Engineer: The target is small ubiquitin-related modifier 3 from Arabidopsis thaliana, and the binder is an antibody Fv.

Target sequence: MSNPQDDKPIDQEQEAHVILKVKSQDGDEVLFKNKKSAPLKKLMYVYCDRRGLKLDAFAFIFNGARIGGLETPDELDMEDGDVIDACRAMSGGLRANQRQWSYMLFDHNGL

Starting design: VH: QVQLQESGPGLVKPSQTLSLTCSFSGFSIDDSLYDVGWIRQPSGKGLEWLAYINSKGSTTYNPSLKSRLTISKDTSKNQVSLKITSVTAADTAVYFCARVRNGVIDYWGQGTLVTVSS VL: DIQMTQSTSSLSASVGDRVTITCRASQRIDGLLAWYQQKPGKAVKLLIYYADILESGVPSRFSGSGSGTDYTLTISSLQQEDFATYFCQQLYDSPPTFGQGTKLEIK

The predicted pose of the binder on its target:
């Protein structure tokens, strides 16, 4: 009897992925391979982990809109080479100072 | 070098309050990257999350137990504590403290057994 | 609450075997899953987080995979020290819930 993976059609390997670039203001760039059908939440988590930062340290922006994490590349019509901007999160719209401490008051329930 | 050490009473009578303490070394519980908290494992059953507290003192609790749980920390001692009120035999378990990095428990204590016995 | 099911409670294997342990979530958790190793008398150890990321210091014979609701932990060549209980935890939603564990025993 063949290995179960040997029985799978080749088109499952065509379950499409997109190569996305996450780019921060400080020049950091990381490439991610994401299934087009999978939410972007894991990408956001992994990026924060790589930076040694809390999950809410960045707002993730694509085409001028903030990504909440439940969106998929398919839903956002993403293609290979598309850029997600990772912006350090700030509260309020005023530029009194650019400290990040006000945004750090929220914790994703410790998850 | 990171170490987590639980301390607890071993035996508690029903209806009393169970108090646990975890001492941390090798990192500060004030480090904003980390949450700390408690997981338990009743005999013959699965693991159950109880509570987390972040570096700023914000708490989250398992909703099924929330009315009986209090988590607190003492930054000067680098310790976290858990209290469970009105204990019953169902609270008999091994209690683990935990360090949490963005949802992931990257260090556990060795666990301490607490038995609730009449 | 998201239920995590490890359908095999106990598994027998020999040193050198390739071992696969499975974990299924009651809803999509989108790769937000960790694997832990528990041995009697020792602290529980993180192996894999976010489904497929190997924790620093964990031997490369451990790997994780999966998506959606179905996840696996693989040990490519079982060593004497790998006989332990393995459990998964979802990190997607509160409360973070655990599988019941799979005990890996010497055949």
């Amino acid at each position: 009897m063949s290995n179960p993976q040997d029985d799978k059609p080749i088109d499952q390997e065509q379950e499409a992925h997109v190569i996305l670039k996450v780019k921060s203001q400080d020049g950091d760039e990381v490439l991610f391979k994401n299934k087009k059908s999978a939410p972007l939440k894991k990408l956001m988590y992994v990026y924060c982990d790589r930076r040694g930062l809390k999950l809410d340290a960045f707002a993730f922006i694509f085409n001028g809109a903030r990504i909440g994490g439940l969106e998929t590349p398919d839903e956002l019509d993403m293609e290979d080479g598309d850029v997600i901007d990772a912006c350090r999160a700030m509260s309020g719209g005023l530029r009194a100072n650019q400290r990040q401490w006000s945004y750090m008051l929220f914790d994703h329930n410790g998850l | 070098q990171v170490q987590l050490q639980e301390s607890g009473p071993g035996l508690v009578k029903p209806s009393q309050t169970l108090s646990l303490t975890c001492s941390f070394s090798g990192f500060s519980i004030d480090d904003s990257l980390y949450d700390v908290g408690w997981i338990r494992q009743p005999s013959g059953k699965g693991l159950e999350w109880l509570a987390y507290i972040n570096s700023k003192g914000s708490t989250t609790y398992n909703p099924s137990l929330k009315s009986r749980l209090t988590i607190s920390k003492d930054t000067s001692k680098n310790q976290v504590s858990l209290k469970i009120t009105s204990v019953t035999a169902a609270d008999t378990a091994v209690y683990f403290c935990a360090r949490v990095r963005n949802g992931v428990i990257d260090y556990w204590g060795q666990g301490t057994l607490v038995t609730v016995s009449s | 609450d998201i239920q995590m099911t490890q359908s095999t409670s106990s598994l027998s294997a020999s040193v050198g075997d390739r071992v696969t342990i499975t974990c299924r979530a009651s809803q999509r958790i989108d790769g937000l899953l960790a694997w832990y190793q528990q041995k009697p008398g020792k602290a529980v150890k993180l192996l894999i987080y976010y489904a497929d990321i190997l924790e620093s210091g964990v031997p490369s014979r451990f790997s994780g995979s999966g998506s959606g609701t179905d996840y696996t932990l693989t040990i490519s060549s079982l060593q004497q020290e790998d006989f332990a209980t393995y459990f998964c935890q979802q990190l997607y939603d509160s409360p973070p819930t655990f599988g019941q564990g799979t005990k890996l025993e010497i055949k």

With each chain numbered sequentially, where is the site?

Analyst: It centers on a target helix bearing K41, K42, Y45, V46 and D49, along with nearby P39 and the stretch from G52 to L55. All structures and binding outcomes here are computed, and none has been measured.

Engineer: Do VL Y50W and VL D52E, both in CDR-L2, make the binder less effective?

Analyst: Yes, far less effective, by prediction. VL Y50 lies against target Y45 and V46, and VL D52 forms a salt bridge with target K42. The variant has no reliable pose. Larger side chains may crowd the helix, but neither change can be blamed individually.

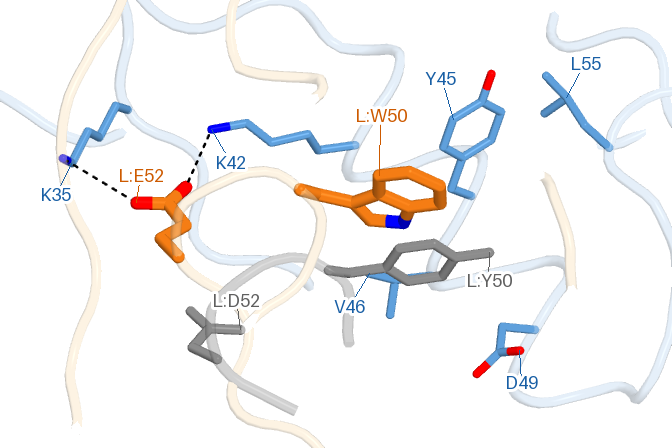
VL Y50W and D52E are shown with old side chains gray, new ones orange, and target residues, including K42, Y45 and V46, blue. In every panel, a dashed line is a polar contact in that particular model; a bond that most other predictions lack is treated as absent in the text.

Engineer: Should VH N102Y, in CDR-H3, bind worse than the incumbent?

Analyst: Yes, it is expected to bind far worse. The asparagine hydrogen-bonds to the backbone of target L53 and L55, while tyrosine leaves the binder's placement uncertain. A bulky ring probably cannot stand in for that compact amide.

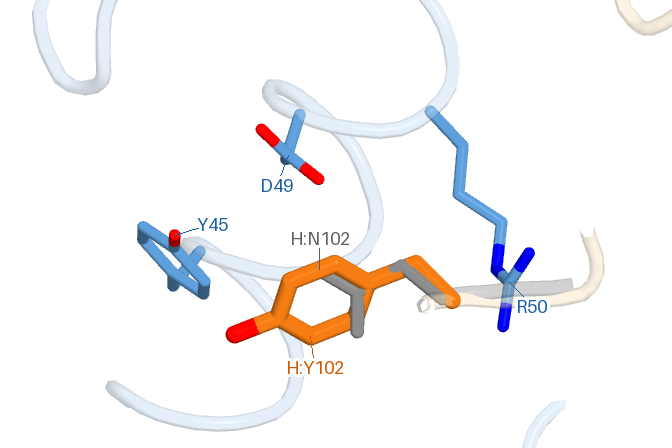
VH N102Y appears near target Y45, D49 and R50, with the old binder overlaid on the new pose.

Engineer: Where does VL R28I with VL I53M stand?

Analyst: Level with the incumbent in predicted binding, so neither is kept. In CDR-L1, VL R28 only grazes target S37 to P39, and isoleucine makes no lasting contact. In CDR-L2, methionine covers target V46 as isoleucine does, although the pose shifts.

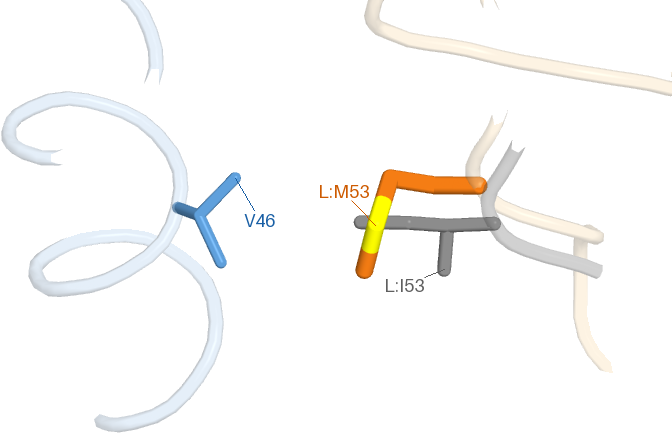
VL I53M is shown with target V46.

Engineer: What happens to binding with VH Y52N and VL Y92Q?

Analyst: Predicted binding increases, making this the incumbent. In CDR-L3, VL Y92 rests against target K41, whereas glutamine hydrogen-bonds to it, plausibly a better match for a lysine. The pose shifts, and VH 52, in CDR-H2, has no stable contact before or after. This trial alone cannot divide the credit.

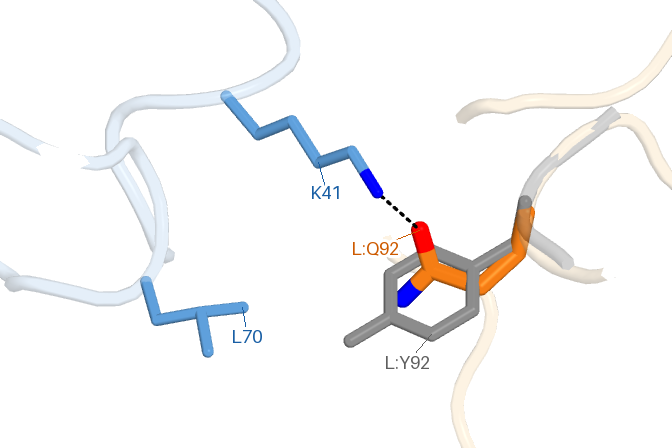
VL Y92Q is shown with target K41 and L70.

Engineer: Does the reversal VH N52Y make the binder less effective?

Analyst: Yes, it is modelled as less effective. Tyrosine meets M104 in the target's tail, the pose moves, and VH D35 loses its salt bridge to target K54. Asparagine therefore contributes, perhaps by keeping a bulky ring from disturbing the fit.

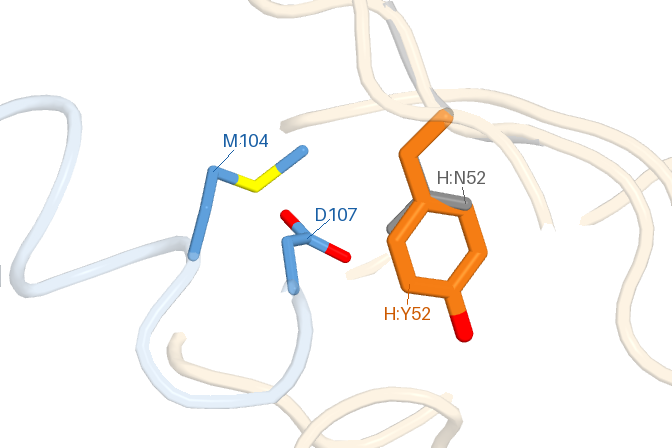
VH N52Y appears near target M104 and D107, with the old binder overlaid on the new pose.

Engineer: Should VH L33F, in CDR-H1, bind worse than the incumbent?

Analyst: No, the prediction is about the same, and leucine stays. Both side chains lie against target G52 and L53, so either hydrophobic shape seems adequate. New hydrogen bonds from CDR-H2 to the target's tail bring no clear benefit.

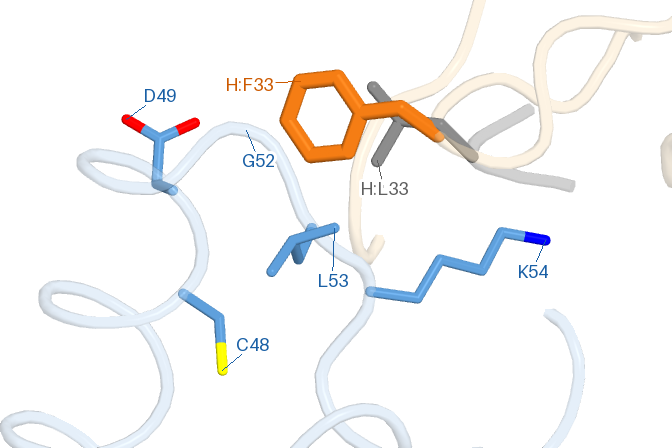
VH L33F is shown with target G52, L53 and K54.

Engineer: Where does VH V100I, in CDR-H3, stand?

Analyst: Level in computed binding, so valine stays. Neither residue holds a contact with the target. Elsewhere, VH L33 leaves target G52 and L53 while the VH S32 backbone gains a hydrogen bond to target K54, possibly an even trade.

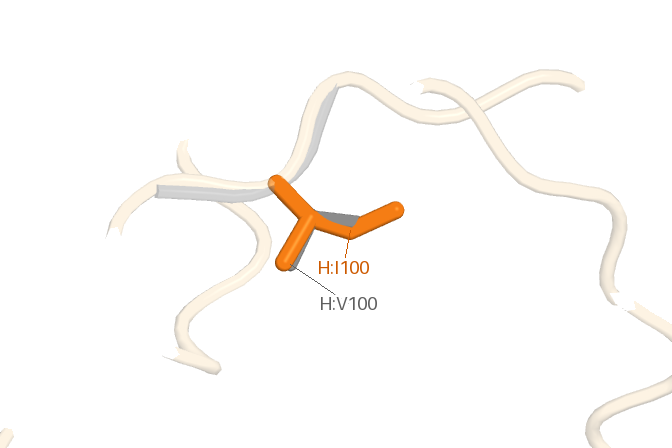
VH V100I appears with the old binder overlaid on the new pose and no target residue close enough to draw.

Engineer: What happens with VH N102V and VL D52W?

Analyst: Predicted binding falls sharply, and no dependable pose emerges. Valine cannot make the asparagine's side-chain hydrogen bonds to the target backbone, and tryptophan has no charge to pair with target K42. Either loss could be responsible.

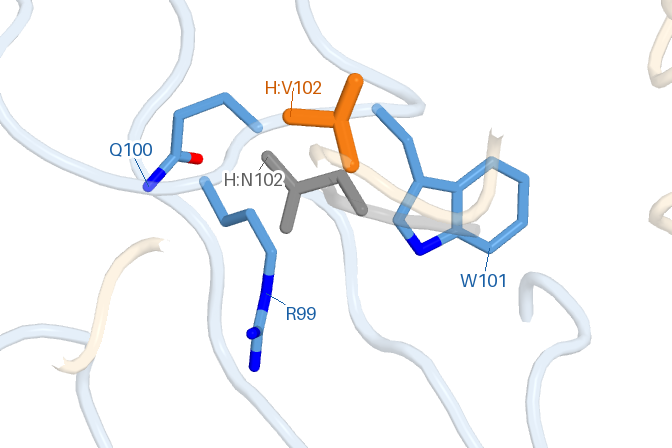
VH N102V appears near target R99, Q100 and W101, with the old binder overlaid on the new pose.

Engineer: Does VH S58D make the binder less effective?

Analyst: No, it is predicted to be about equally effective, and serine stays. Neither residue at this CDR-H2 position engages the target, so the added charge seems to have no partner.

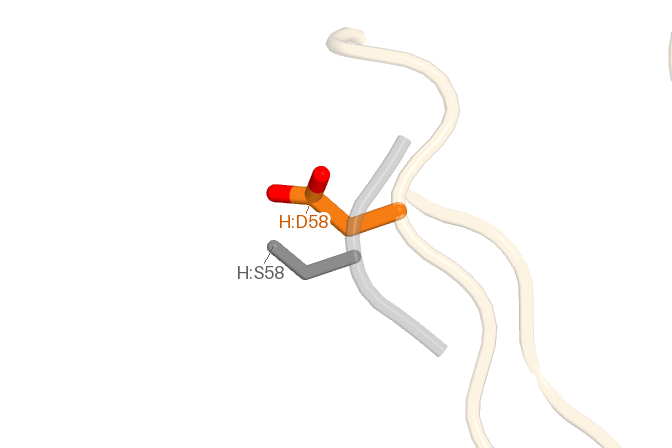
VH S58D is shown with no target residue close enough to draw.

Engineer: Should VH S32D with VL D30M bind worse?

Analyst: No, about the same is expected, and neither is kept. VH 32, in CDR-H1, only brushes target K54 either way. In CDR-L1, methionine keeps the contact with target P39 and also reaches K41 and L70. That gain may be offset as VL Q92 and S67 lose their hydrogen bonds to target K41 and K35.

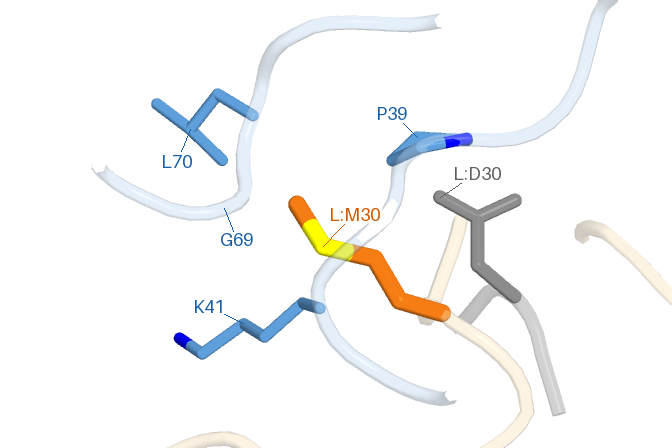
VL D30M is shown with target P39, K41 and L70.

Engineer: Where does VH N54S with VH N102W stand?

Analyst: Far behind the incumbent in the predictions, without a trustworthy pose. VH N54, in CDR-H2, has no regular contact to lose. Suspicion falls on replacing VH N102 and its hydrogen bonds to target L53 and L55, though this trial does not isolate that change.

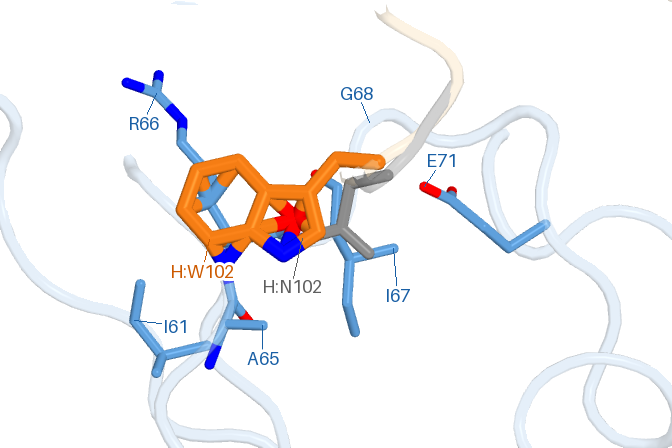
VH N102W appears near target I61, R66 and I67, with the old binder overlaid on the new pose.

Engineer: What happens to binding with VL Q92D?

Analyst: Modelled binding increases, and this becomes the incumbent. Where glutamine offers target K41 a hydrogen bond, aspartate forms a salt bridge and also bonds through its backbone. Matching the lysine's charge is the likely benefit. The shifted pose also brings VH N102 against target Y45 and lets the VH S32 backbone bond to target K54.

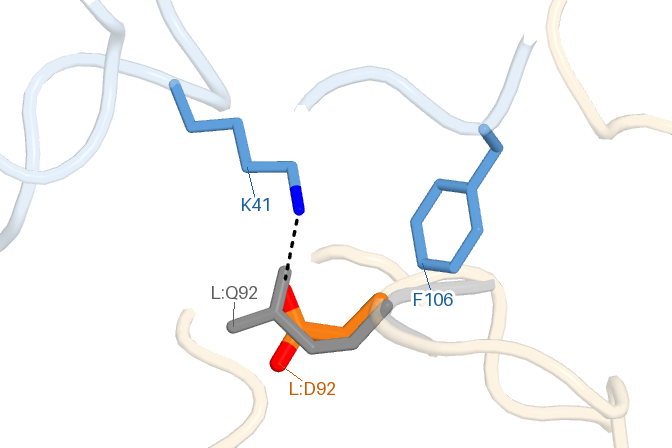
VL Q92D appears near target K41 and F106, with the old binder overlaid on the new pose.

Engineer: Do VH D35E and VH N52Y make the binder less effective?

Analyst: Yes, less effective by prediction. In CDR-H1, glutamate preserves the salt bridge to target K54, and both new residues reach target L111. However, the pose moves, undoing the contacts just gained by VH S32 and N102. Tyrosine is already unfavorable alone, so glutamate's share is unclear.

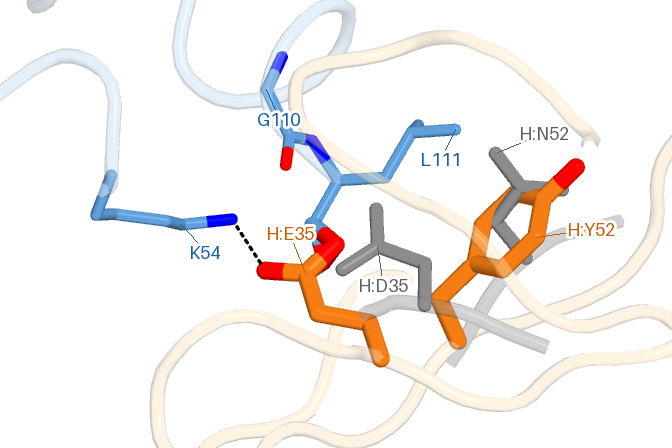
VH D35E and N52Y are shown with target K54, G110 and L111.

Engineer: Should VH N54S with VL D93S bind worse?

Analyst: No, it should bind about the same according to the predictions, so the incumbent stays. VH 54 skims target K54 with either side chain, and VL 93, in CDR-L3, makes no persistent contact. Tolerance of serine here points to VH N102W as the trouble in the earlier pairing.

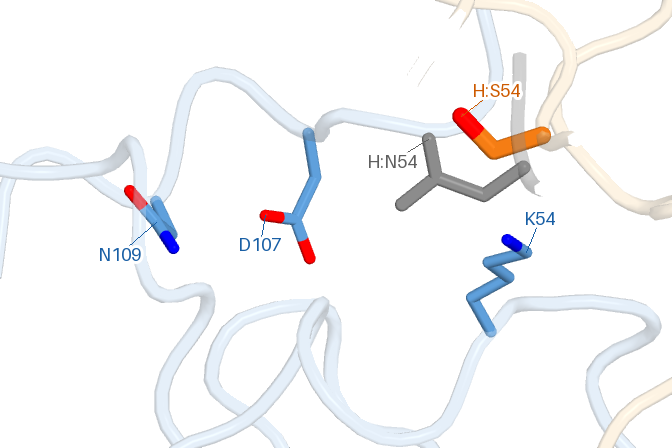
VH N54S is shown with target K54, D107 and N109.

Engineer: Where does VH N52Y with VL L91N stand?

Analyst: Behind the incumbent in computed binding. In CDR-L3, VL 91 trades a glancing contact with target Y45 for one with L111, while the tyrosine meets target N109 and G110. VH L33 loses target G52, and VH N102 loses target Y45. Again, tyrosine seems to favor the tail at the main site's expense, though VL L91N may contribute.

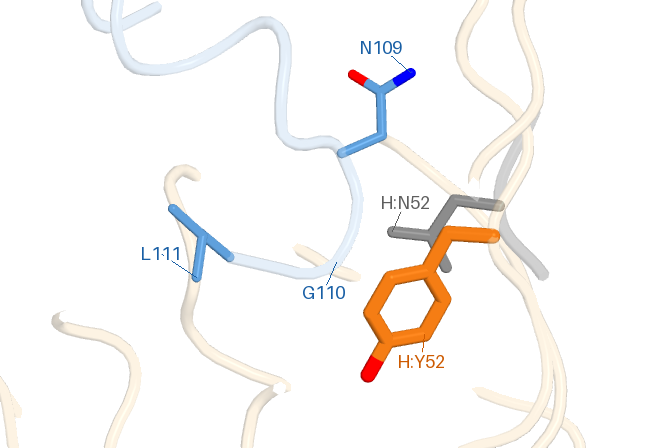
VH N52Y is shown with target N109, G110 and L111.

Engineer: What happens with VH S32E and VL D30N?

Analyst: Predicted binding increases slightly, and both changes enter the incumbent. VH 32 gives up its backbone hydrogen bond and only grazes target K54, while VL 30 stays against target P39. As the pose shifts, VL Y50 gains target D49 and VH N102 loses target Y45. These contacts do not clearly explain the gain.

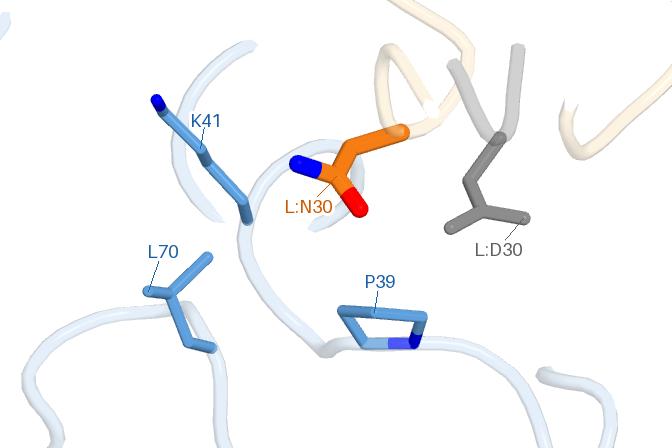
VL D30N is shown with target P39, K41 and L70.

Engineer: Do VH R101H and VL Y49H make the binder less effective?

Analyst: Yes, it is modelled as far less effective. Target D49 normally takes a salt bridge from VH R101 in CDR-H3 and a hydrogen bond from the framework residue VL Y49. VH H101 still hydrogen-bonds to it, but the salt bridge is gone and VL H49 hardly reaches it. Shorter, mostly neutral histidine probably serves this acid poorly, though the two changes are not separated.

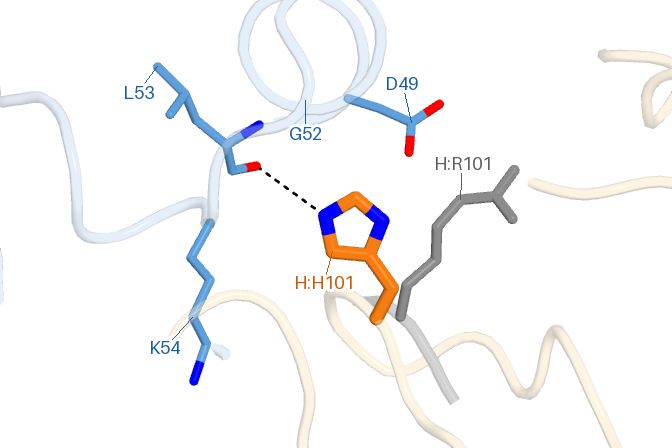
VH R101H is shown with target D49, G52, L53 and K54.

Engineer: Should the reversal VH E32S bind worse than the incumbent?

Analyst: No, the prediction is about the same, so glutamate stays. Both residues merely brush target K54. This hints that VL D30N supplies the earlier gain, but so slight a difference is hard to assign.

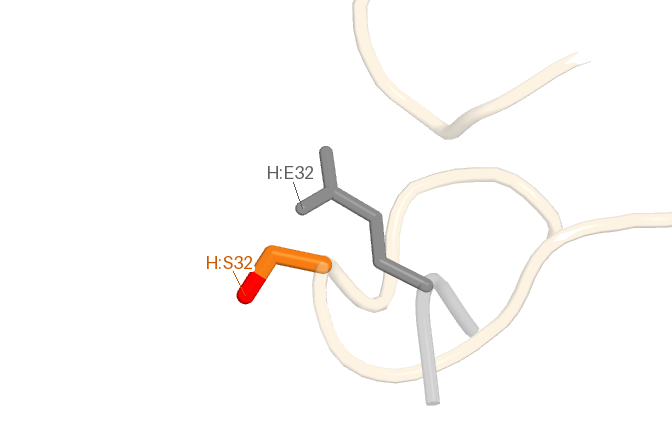
VH E32S is shown with no target residue close enough to draw.

Engineer: Which design is best overall?

Analyst: The incumbent carrying VH S32E, VH Y52N, VL D30N and VL Y92D. It is predicted to bind far better than the start, with a confidently modelled interface.

Final design: VH: QVQLQESGPGLVKPSQTLSLTCSFSGFSIDDELYDVGWIRQPSGKGLEWLANINSKGSTTYNPSLKSRLTISKDTSKNQVSLKITSVTAADTAVYFCARVRNGVIDYWGQGTLVTVSS VL: DIQMTQSTSSLSASVGDRVTITCRASQRINGLLAWYQQKPGKAVKLLIYYADILESGVPSRFSGSGSGTDYTLTISSLQQEDFATYFCQQLDDSPPTFGQGTKLEIK

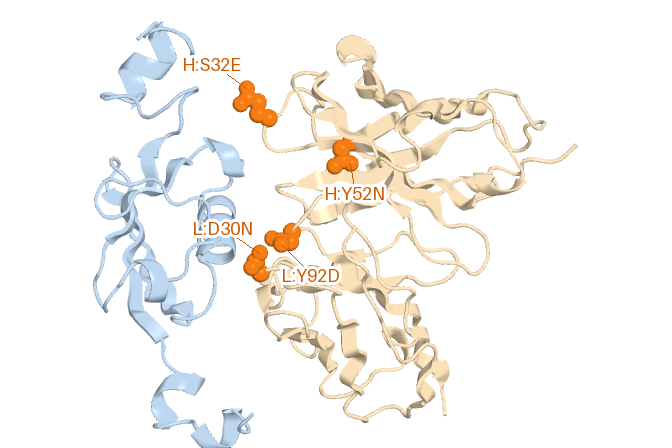
The final complex shows the target in pale blue and the binder in pale orange, with side chains that differ from the start as orange spheres.

Engineer: What does this target want from a binder?

Analyst: The predictions favor matched charges: aspartates at VL 92, VL 52 and VH 35 for target K41, K42 and K54, respectively, and VH R101, supported by VL Y49, for target D49. They also favor a compact asparagine at VH 102 to bond with the backbone of target L53 and L55. Around these, VL L32, Y50 and I53 provide nonpolar and aromatic cover for target Y45 and V46.

There is latitude at VH 33 and VL 53, which each accept another hydrophobic residue, and at VL 30, where asparagine may have a slight edge. Peripheral changes such as VH S58D make little predicted difference.

The predictions argue against replacing VH N102 with aromatic or hydrophobic residues, enlarging VL Y50 and D52 together, or putting histidine at both VH 101 and VL 49. They prefer asparagine to tyrosine at VH 52, and give no reason to pursue the target's tail at the cost of contacts with the helix and its adjoining loop.